The target is a tail assembly chaperone.

Target sequence: MREFTTSAKVAQQAGDGNKLPDVKFKLDKVEMTCRAPKDAQLAYLVAAASTSRTQEDQVAAVLDFFEQTLDPMSLRVFRKRLLDTDDEFDFSDAMGIFTHVVEEWSARPTGSGSDS

Starting binder: MSELQRLLLSNSIKLVRAQAKAHGLSPEIFAEVERGLQEAQRIVDEAADEPDATEAIERVERILDRALEIIRAN

Backbone model:
Amino acid sequence: MREFTTSAKVAQQAGDGNKLPDVKFKLDKVEMTCRAPKDAQLAYLVAAASTSRTQEDQVAAVLDFFEQTLDPMSLRVFRKRLLDTDDEFDFSDAMGIFTHVVEEWSARPTGSGSDS
Amino acid sequence: MSELQRLLLSNSIKLVRAQAKAHGLSPEIFAEVERGLQEAQRIVDEAADEPDATEAIERVERILDRALEIIRAN
Repeated sequence: MREFTTSAKVAQQAGDGNKLPDVKFKLDKVEMTCRAPKDAQLAYLVAAASTSRTQEDQVAAVLDFFEQTLDPMSLRVFRKRLLDTDDEFDFSDAMGIFTHVVEEWSARPTGSGSDS
Repeated sequence: MSELQRLLLSNSIKLVRAQAKAHGLSPEIFAEVERGLQEAQRIVDEAADEPDATEAIERVERILDRALEIIRAN
């Protein structure tokens, strides 16, 4: 029986850098980072989006995406605010962030750097 | 389908397109992926007002899965 080796990590370290960039955004005064999804995380999103029949499942699909792609500190802030009953941050805001992050990736897929 | 599901699918299509562009596929292979993604978006748009969009959503999933397979293979 052969041990499993993560060959994708080795290839990535060898300079295979054809990936989307991280997206940074601010939630109030906190800088947040959404990492580019791996192929498996993107496949997970596609499956979740396609099987989500109820509003609850659709909410879960968006939250699962953030759980997989926000860096650990950003995720903790994100969840803390969503779970705080006194905080007005709610799922409609999370959906807006999701759409924003996807649009940022759509604008930068080539790394062209429209720096103006 | 619900507005939330429509947005979820449309954002998924956009993200797969962005990944395909970033991956650096040959023009011929990218054109195949892009045709599929345009079909997927058309299906979403046509099914948006349907109360039962199950078949449409399944077709979209198959298109997106194939696009991801093409990206992974290249």

None of these binders has been made or tested, and every structure and outcome is a computed prediction.

Trial 1. Is the K21R+A22R version a better binder than the parent, meaning the best design so far (here, the starting one)?

Prediction: No, they are on par. On the binder's first helix, R21 adds a hydrogen bond to the backbone of target S106. Where A22 meets only target L20, R22 also reaches N18 and K19. Binder L15 and I57 lose contacts, perhaps offsetting these gains, and the parent stays.

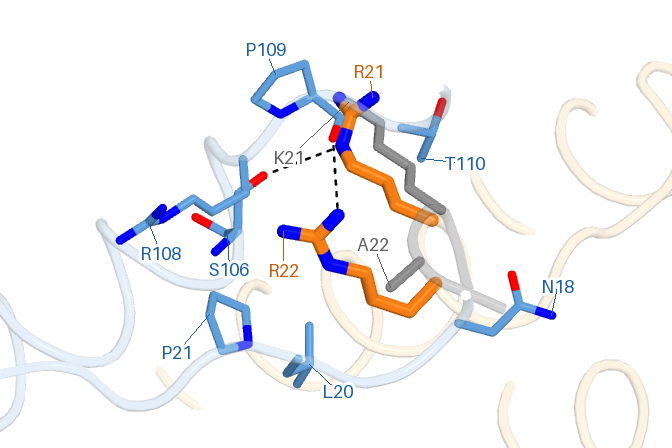
K21R+A22R near target N18, L20 and S106, with old side chains in gray, new ones in orange and target residues in blue. These views use one predicted model apiece and draw its polar contacts as dashes; the description keeps to bonds found in a majority of the models.

Trial 2. Would A18F+H23T+I57N be worth keeping?

Prediction: No, binding declines. F18 extends alanine's contact with target L20 and W105 to P37 and L42, and N57, on the third helix, hydrogen-bonds to the backbone of target S50. But T23 loses the loop's hydrogen bond to target N18, and binder S2 and Q5 lose bonds too. Those losses may outweigh the extra packing.

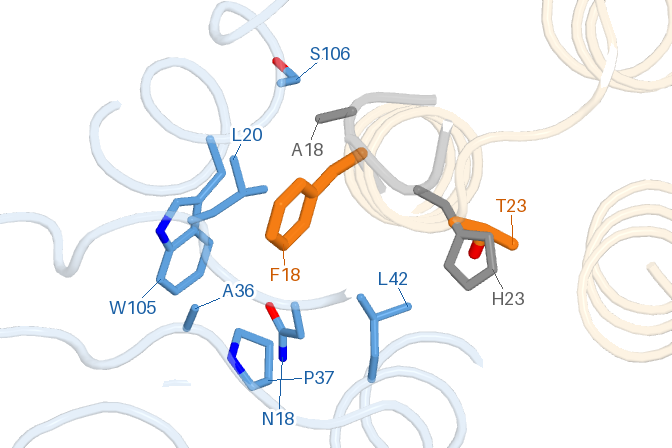
A18F and H23T with target N18, L20, P37, L42 and W105.

Trial 3. What does S2T+Q5S+K14H do to complex formation?

Prediction: The complex is disfavoured. H14 keeps lysine's contact with target V102 and adds a hydrogen bond to S106. Near the binder's N-terminus, however, T2 no longer bonds to target Q58, and S5 gives up glutamine's bonds to the backbone of target A49 and S52. Serine is probably too short to span that gap.

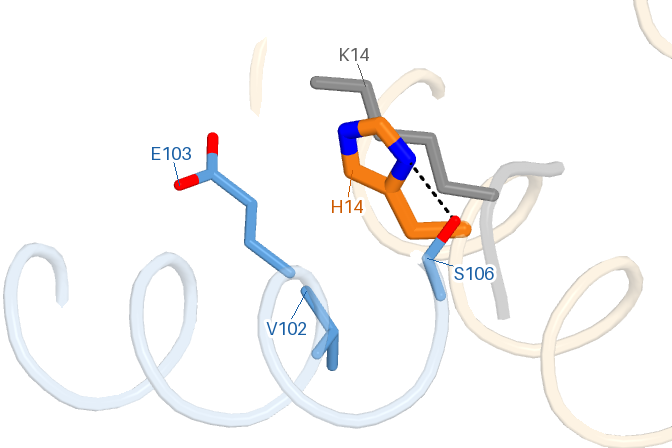
K14H beside target V102, E103 and S106.

Trial 4. If we introduce A18M+A22Q+H23S, does binding go down?

Prediction: Yes, it drops sharply. M18 still lies against target L20 and W105, and Q22 against L20, so the longer side chains find no new partners. S23 loses the backbone hydrogen bond to target N18. As in trial 2, replacing H23 accompanies a decline, although neither trial isolates it.

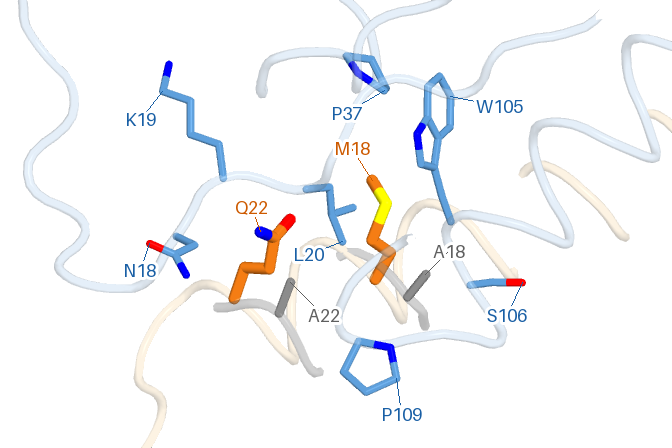
A18M and A22Q near target N18, L20 and W105.

Trial 5. Does S12N+A22T make a better binder than the parent?

Prediction: No, a much poorer one. Binder S12 only grazes target L45 and A49, whereas N12 presses against A49, and T22 adds target K19 to its L20 contact. Meanwhile binder Q5 and L9 lose their hold on A49. Asparagine may crowd this spot, and both new residues suit a helix less well than alanine does.

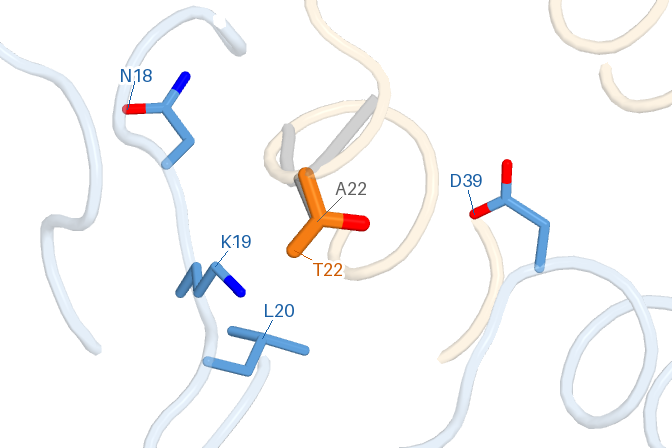
A22T near target K19, L20 and D39, with the old binder laid onto the new pose.

Trial 6. Is there anything to gain from adopting K21R+F30R?

Prediction: Not especially; binding barely changes. R21 just brushes target S106, and position 30, on the binder's second helix, makes no lasting contact as either residue. The interface is essentially the same, and the parent is retained.

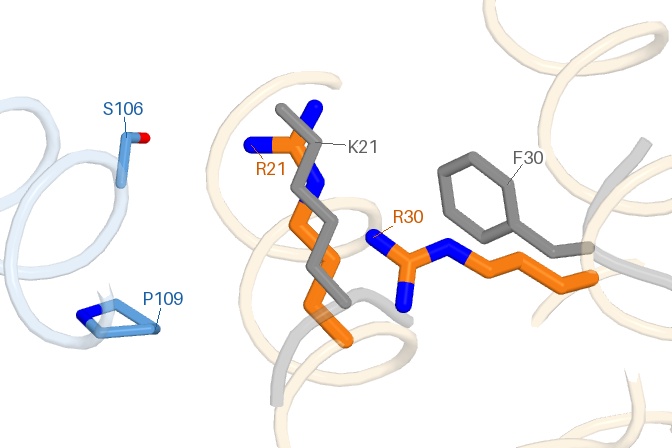
K21R and F30R, with target S106 and P109.

Trial 7. How does Q19M+K21R affect complex formation?

Prediction: The complex is favoured. Binder Q19 hydrogen-bonds to target D39 and touches L42, while M19 gives up the bond and rests against both. R21 only skims target W105, S106 and A107. Since K21R brings no gain in trials 1 and 6, methionine is the likelier cause, perhaps because it suits the greasy L42 better than an amide does. Binder K14 also picks up target E103 and S106, though S2 and Q5 shed hydrogen bonds. This design becomes the parent.

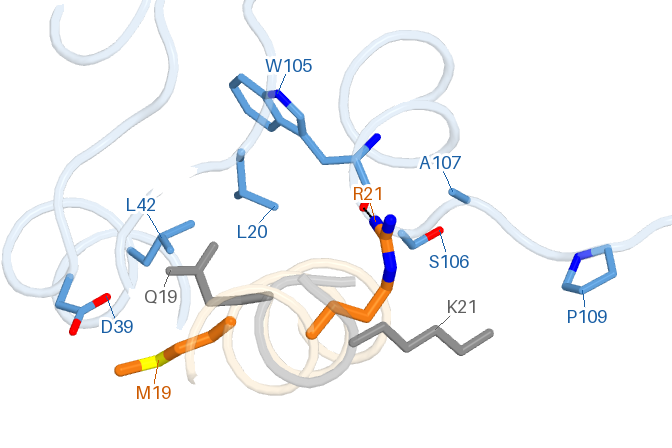
Q19M and K21R with target D39, L42, W105 and S106.

Trial 8. Does binding fall with L8Q+M19E+A22I?

Prediction: Yes, steeply. Binder L8 nestles among target A49, Q58 and F98, and Q8 keeps only Q58. E19 stays on target L42 but leaves D39, whose negative charge it shares. I22 adds target L42 to its L20 contact. Putting polar groups in place of two hydrophobic side chains at the interface is the probable cost.

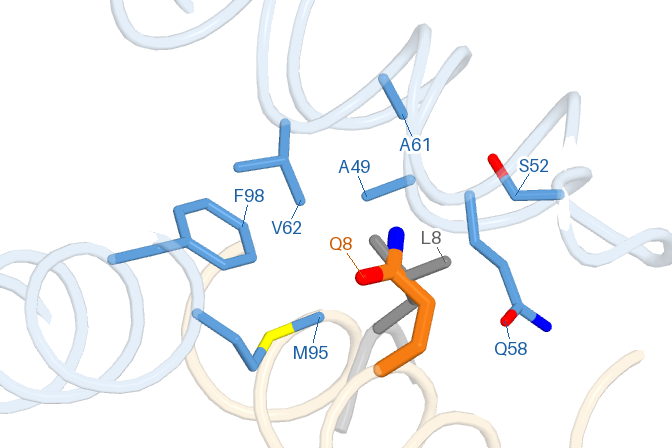
L8Q among target A49, Q58, V62 and F98.

Trial 9. Is the L4Q+S12A+A22R version an improvement on the parent?

Prediction: No, it is a poorer binder. Binder L4 covers target Q58, F91 and M95, but Q4 holds only Q58. A12 loses serine's faint contacts, while R22 stays on target L20 and bonds to the backbone of K19. Uncovering the nonpolar F91 and M95 seems the most plausible explanation.

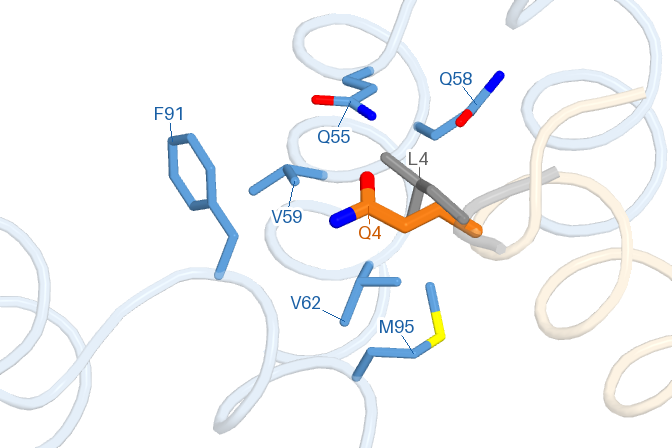
L4Q beside target Q58, F91 and M95.

Trial 10. Would S12R+A22E+E61Q be worth adopting?

Prediction: No, binding weakens. R12 leans on target A49 and S50, while binder L9 loses S50. E22 keeps target L20 but brings a negative charge close to D39. On the third helix, Q61 trades glutamate's salt bridge with target R53 for a hydrogen bond to the S50 backbone. Both of these last changes look electrostatically unhelpful.

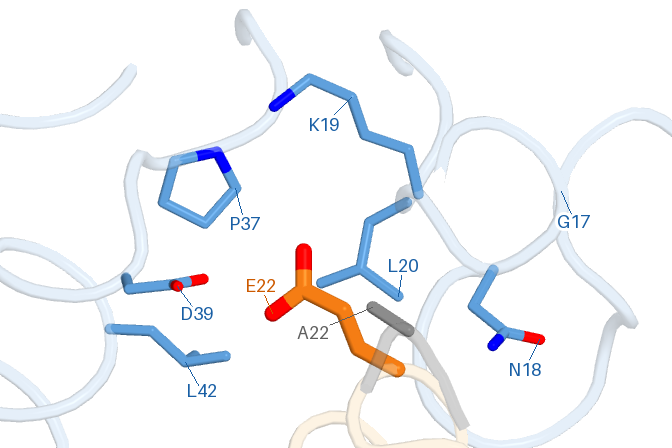
A22E near target L20, P37 and D39.

Trial 11. What happens to complex formation with Q5T+S12I+R21L?

Prediction: It is disfavoured. T5 still hydrogen-bonds to target Q58, I12 gains contact with target L45, and L21 hardly reaches the target, brushing P109. Elsewhere, binder L7, L9 and K14 lose target F98, S50 and E103, respectively. The substituted residues' own contacts do not explain the decline, though β-branched threonine and isoleucine may unsettle the helix.

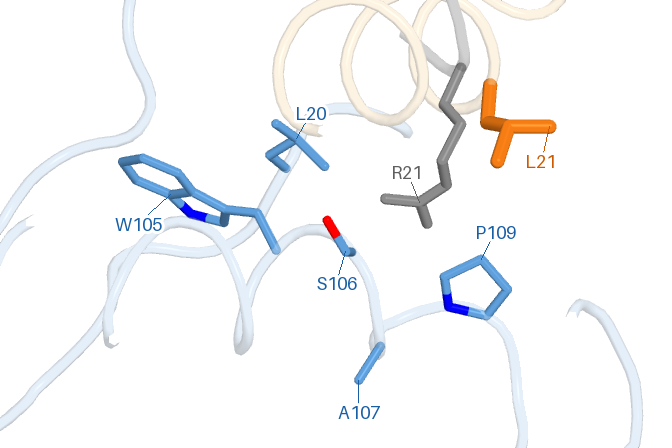
R21L near target W105, S106, A107 and P109.

Trial 12. If we make L4Q+Q5D+E61Q, does binding suffer?

Prediction: Yes, severely. D5 preserves a hydrogen bond to target Q58, but Q4 loses target F91 and scarcely meets M95. Q61 rests on target S50, without the salt bridge to R53. L4Q and E61Q have each appeared in an earlier decline, and weakening the hydrophobic patch and the charge pair together may compound the harm.

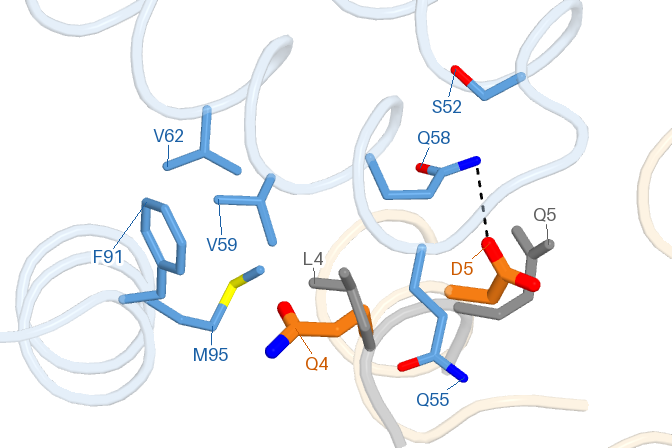
L4Q and Q5D with target Q55, Q58, F91 and M95.

Trial 13. Does N11F+R21F bind better than the parent?

Prediction: No, far worse. Binder N11 lies against target F98 and hydrogen-bonds to T99. F11 reaches target F65, F98 and V102 but cannot make that bond, and F21 merely grazes target N18. Binder L4 and K14 also lose contacts, suggesting that the ring at position 11 nudges the helix out of place.

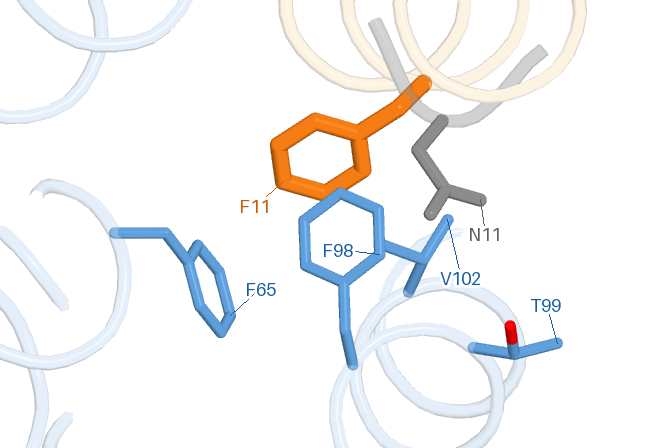
N11F among target F65, F98, T99 and V102.

Trial 14. Would R21K+A22L earn a place in the design?

Prediction: Not really; binding stays about level. The restored K21 hydrogen-bonds to the backbone of target S106, L22 contacts target K19 instead of L20, and binder M19 swaps target D39 for A43. These look like even trades, and the parent is unchanged.

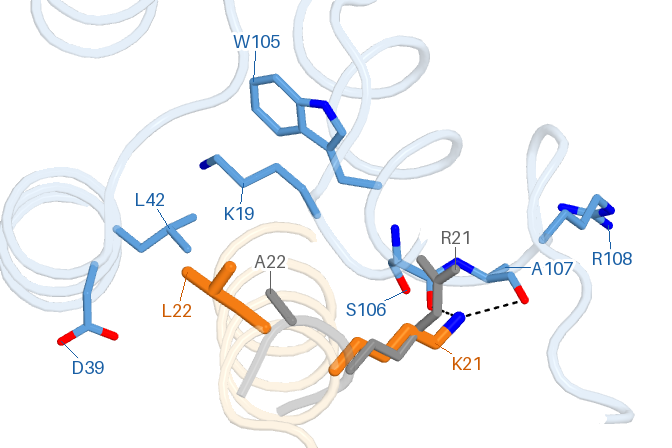
R21K and A22L near target K19, D39 and S106.

Trial 15. What is the effect of S12A+G24Q on complex formation?

Prediction: The complex is favoured. Like serine, A12 sits only lightly against target V46, A49 and S50, but alanine is the better helix former and has no hydroxyl to bury. In the loop after the first helix, Q24 touches and hydrogen-bonds to target N18, where glycine makes no lasting contact. Binder H23 also gains target D39. Either substitution could be responsible, and both pass into the new parent.

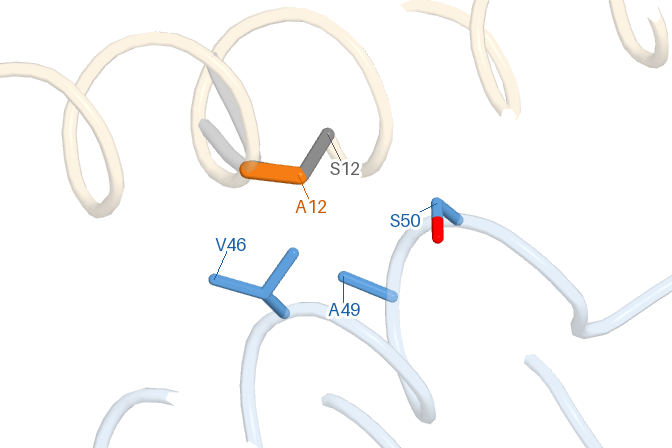
S12A facing target V46, A49 and S50.

Trial 16. So with R21K+A22R+F30R, does binding go down?

Prediction: No, it goes up. R22 keeps alanine's contact with target L20 and adds contact with K38, a hydrogen bond to the P37 backbone and a salt bridge with D39. K21 trades arginine's bond to target S106 for bonds to the backbone of W105 and A107. R30 stays clear of the target, and binder Q24 loses its bond to target N18.

The salt bridge is an appealing explanation, but A22R does not form it in trials 1 or 9, so any benefit seems to depend on its neighbours. All three substitutions are carried forward.

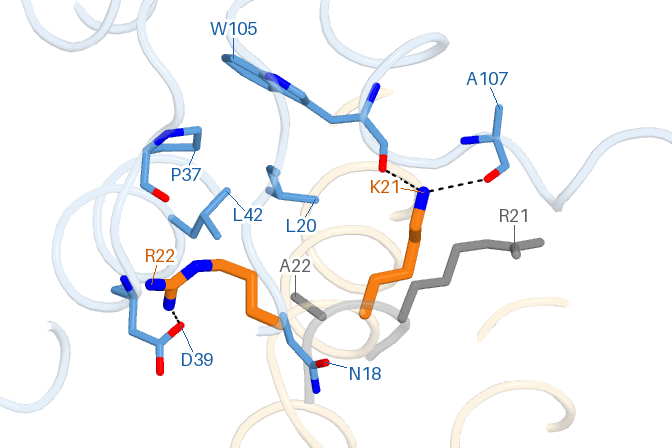
R21K and A22R with target L20, P37, D39, W105 and A107.

Trial 17. Is the L8F+N11M+Q24K version a better binder than the parent?

Prediction: No, it is poorer. F8 keeps target A49 and Q58 and reaches A61, V62 and M95, but loses F98. M11 lies on target F98, T99 and V102 without asparagine's hydrogen bond, and K24, like Q24, only skims target N18. Binder L4, Q5 and L7 all lose contacts, so the added bulk may disturb how this end of the helix sits.

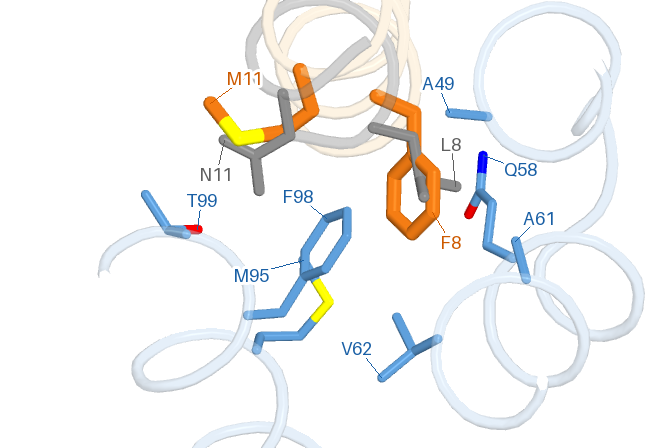
L8F and N11M among target A49, Q58, V62, F98 and T99.

Trial 18. Would L8M+V16R+A18D be worth keeping?

Prediction: No, binding declines drastically. In the parent, L8 meets target A49, Q58 and F98, V16 meets target V46, and A18 meets target W105. The variant cannot be placed reliably on the target, so its contacts are unknown. Setting charged arginine and aspartate against nonpolar surfaces is a reasonable suspect.

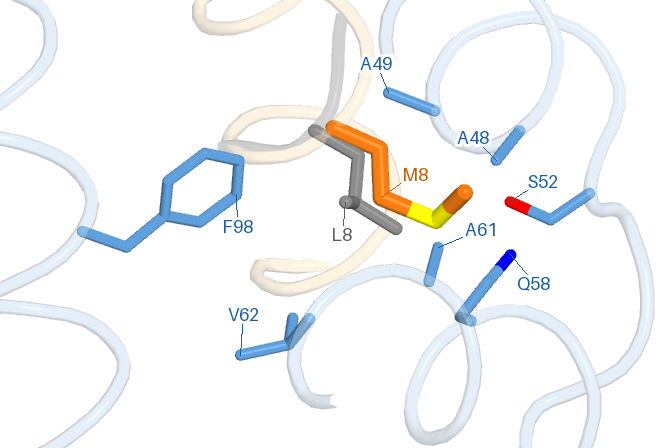
L8M near target A49, Q58 and F98, with the variant laid onto the earlier design's pose.

Trial 19. How does complex formation respond to L4D+L7Y?

Prediction: It is strongly disfavoured. In the parent, L4 and L7 together cover target Q58, F91, M95 and F98. D4 retains only F91, and Y7 makes just a glancing contact with M95. A carboxylate is a poor match for this oily patch, and tyrosine apparently fails to fit where leucine does.

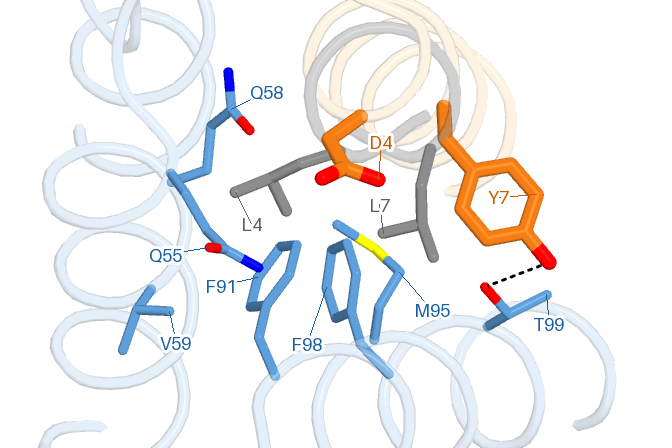
L4D and L7Y with target Q58, F91, M95 and F98.

The best design overall comes from trial 16. It carries S12A, Q19M, A22R, G24Q and F30R, with position 21 back at its original lysine. It is predicted to bind far better than the starting design, with a confidently modelled interface.

Final binder: MSELQRLLLSNAIKLVRAMAKRHQLSPEIRAEVERGLQEAQRIVDEAADEPDATEAIERVERILDRALEIIRAN

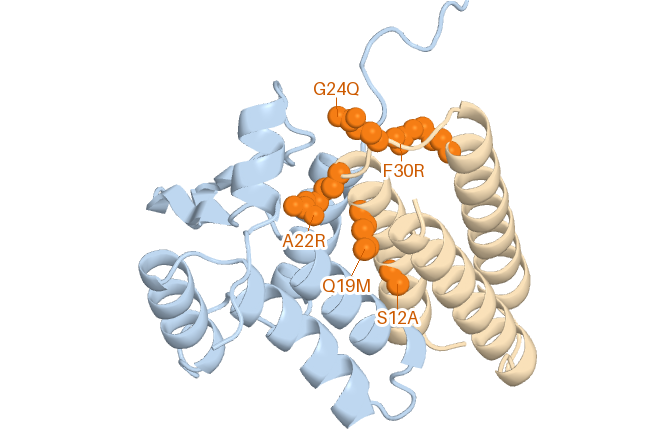
The final complex, with the target in pale blue, the binder in pale orange and side chains that differ from the start as orange spheres.

What does this target want from a binder? Most substitutions were tried in groups, so the individual preferences are inferences. The predictions favor a first helix with a snug hydrophobic face. Leucines at binder positions 4, 7 and 8 cover target F91, M95, F98 and A49. Further along, L15 meets target L45 and V102, V16 meets V46, A18 meets W105, and methionine at 19 lies against L42. Binder position 12 does best when small, while L64 and L68 on the third helix add to the cover over target V46.

Around that face, the predictions favor specific polar pairings: binder Q5 with target Q58, binder N11 with target T99, and binder K21 with the target backbone at W105 and A107. Salt bridges link binder K14, R22 and E61 to target E103, D39 and R53, respectively, and binder H23 also hydrogen-bonds to D39.

The predictions argue against polar or charged residues at binder positions 4, 8, 16 and 18, aromatic rings at 7, 8 and 11, larger side chains at 12, and acids at 19 or 22, near target D39. Designs that replace H23 or give up the hydrogen bond at N11 or the salt bridge at E61 also fare worse, even when they gain contacts elsewhere.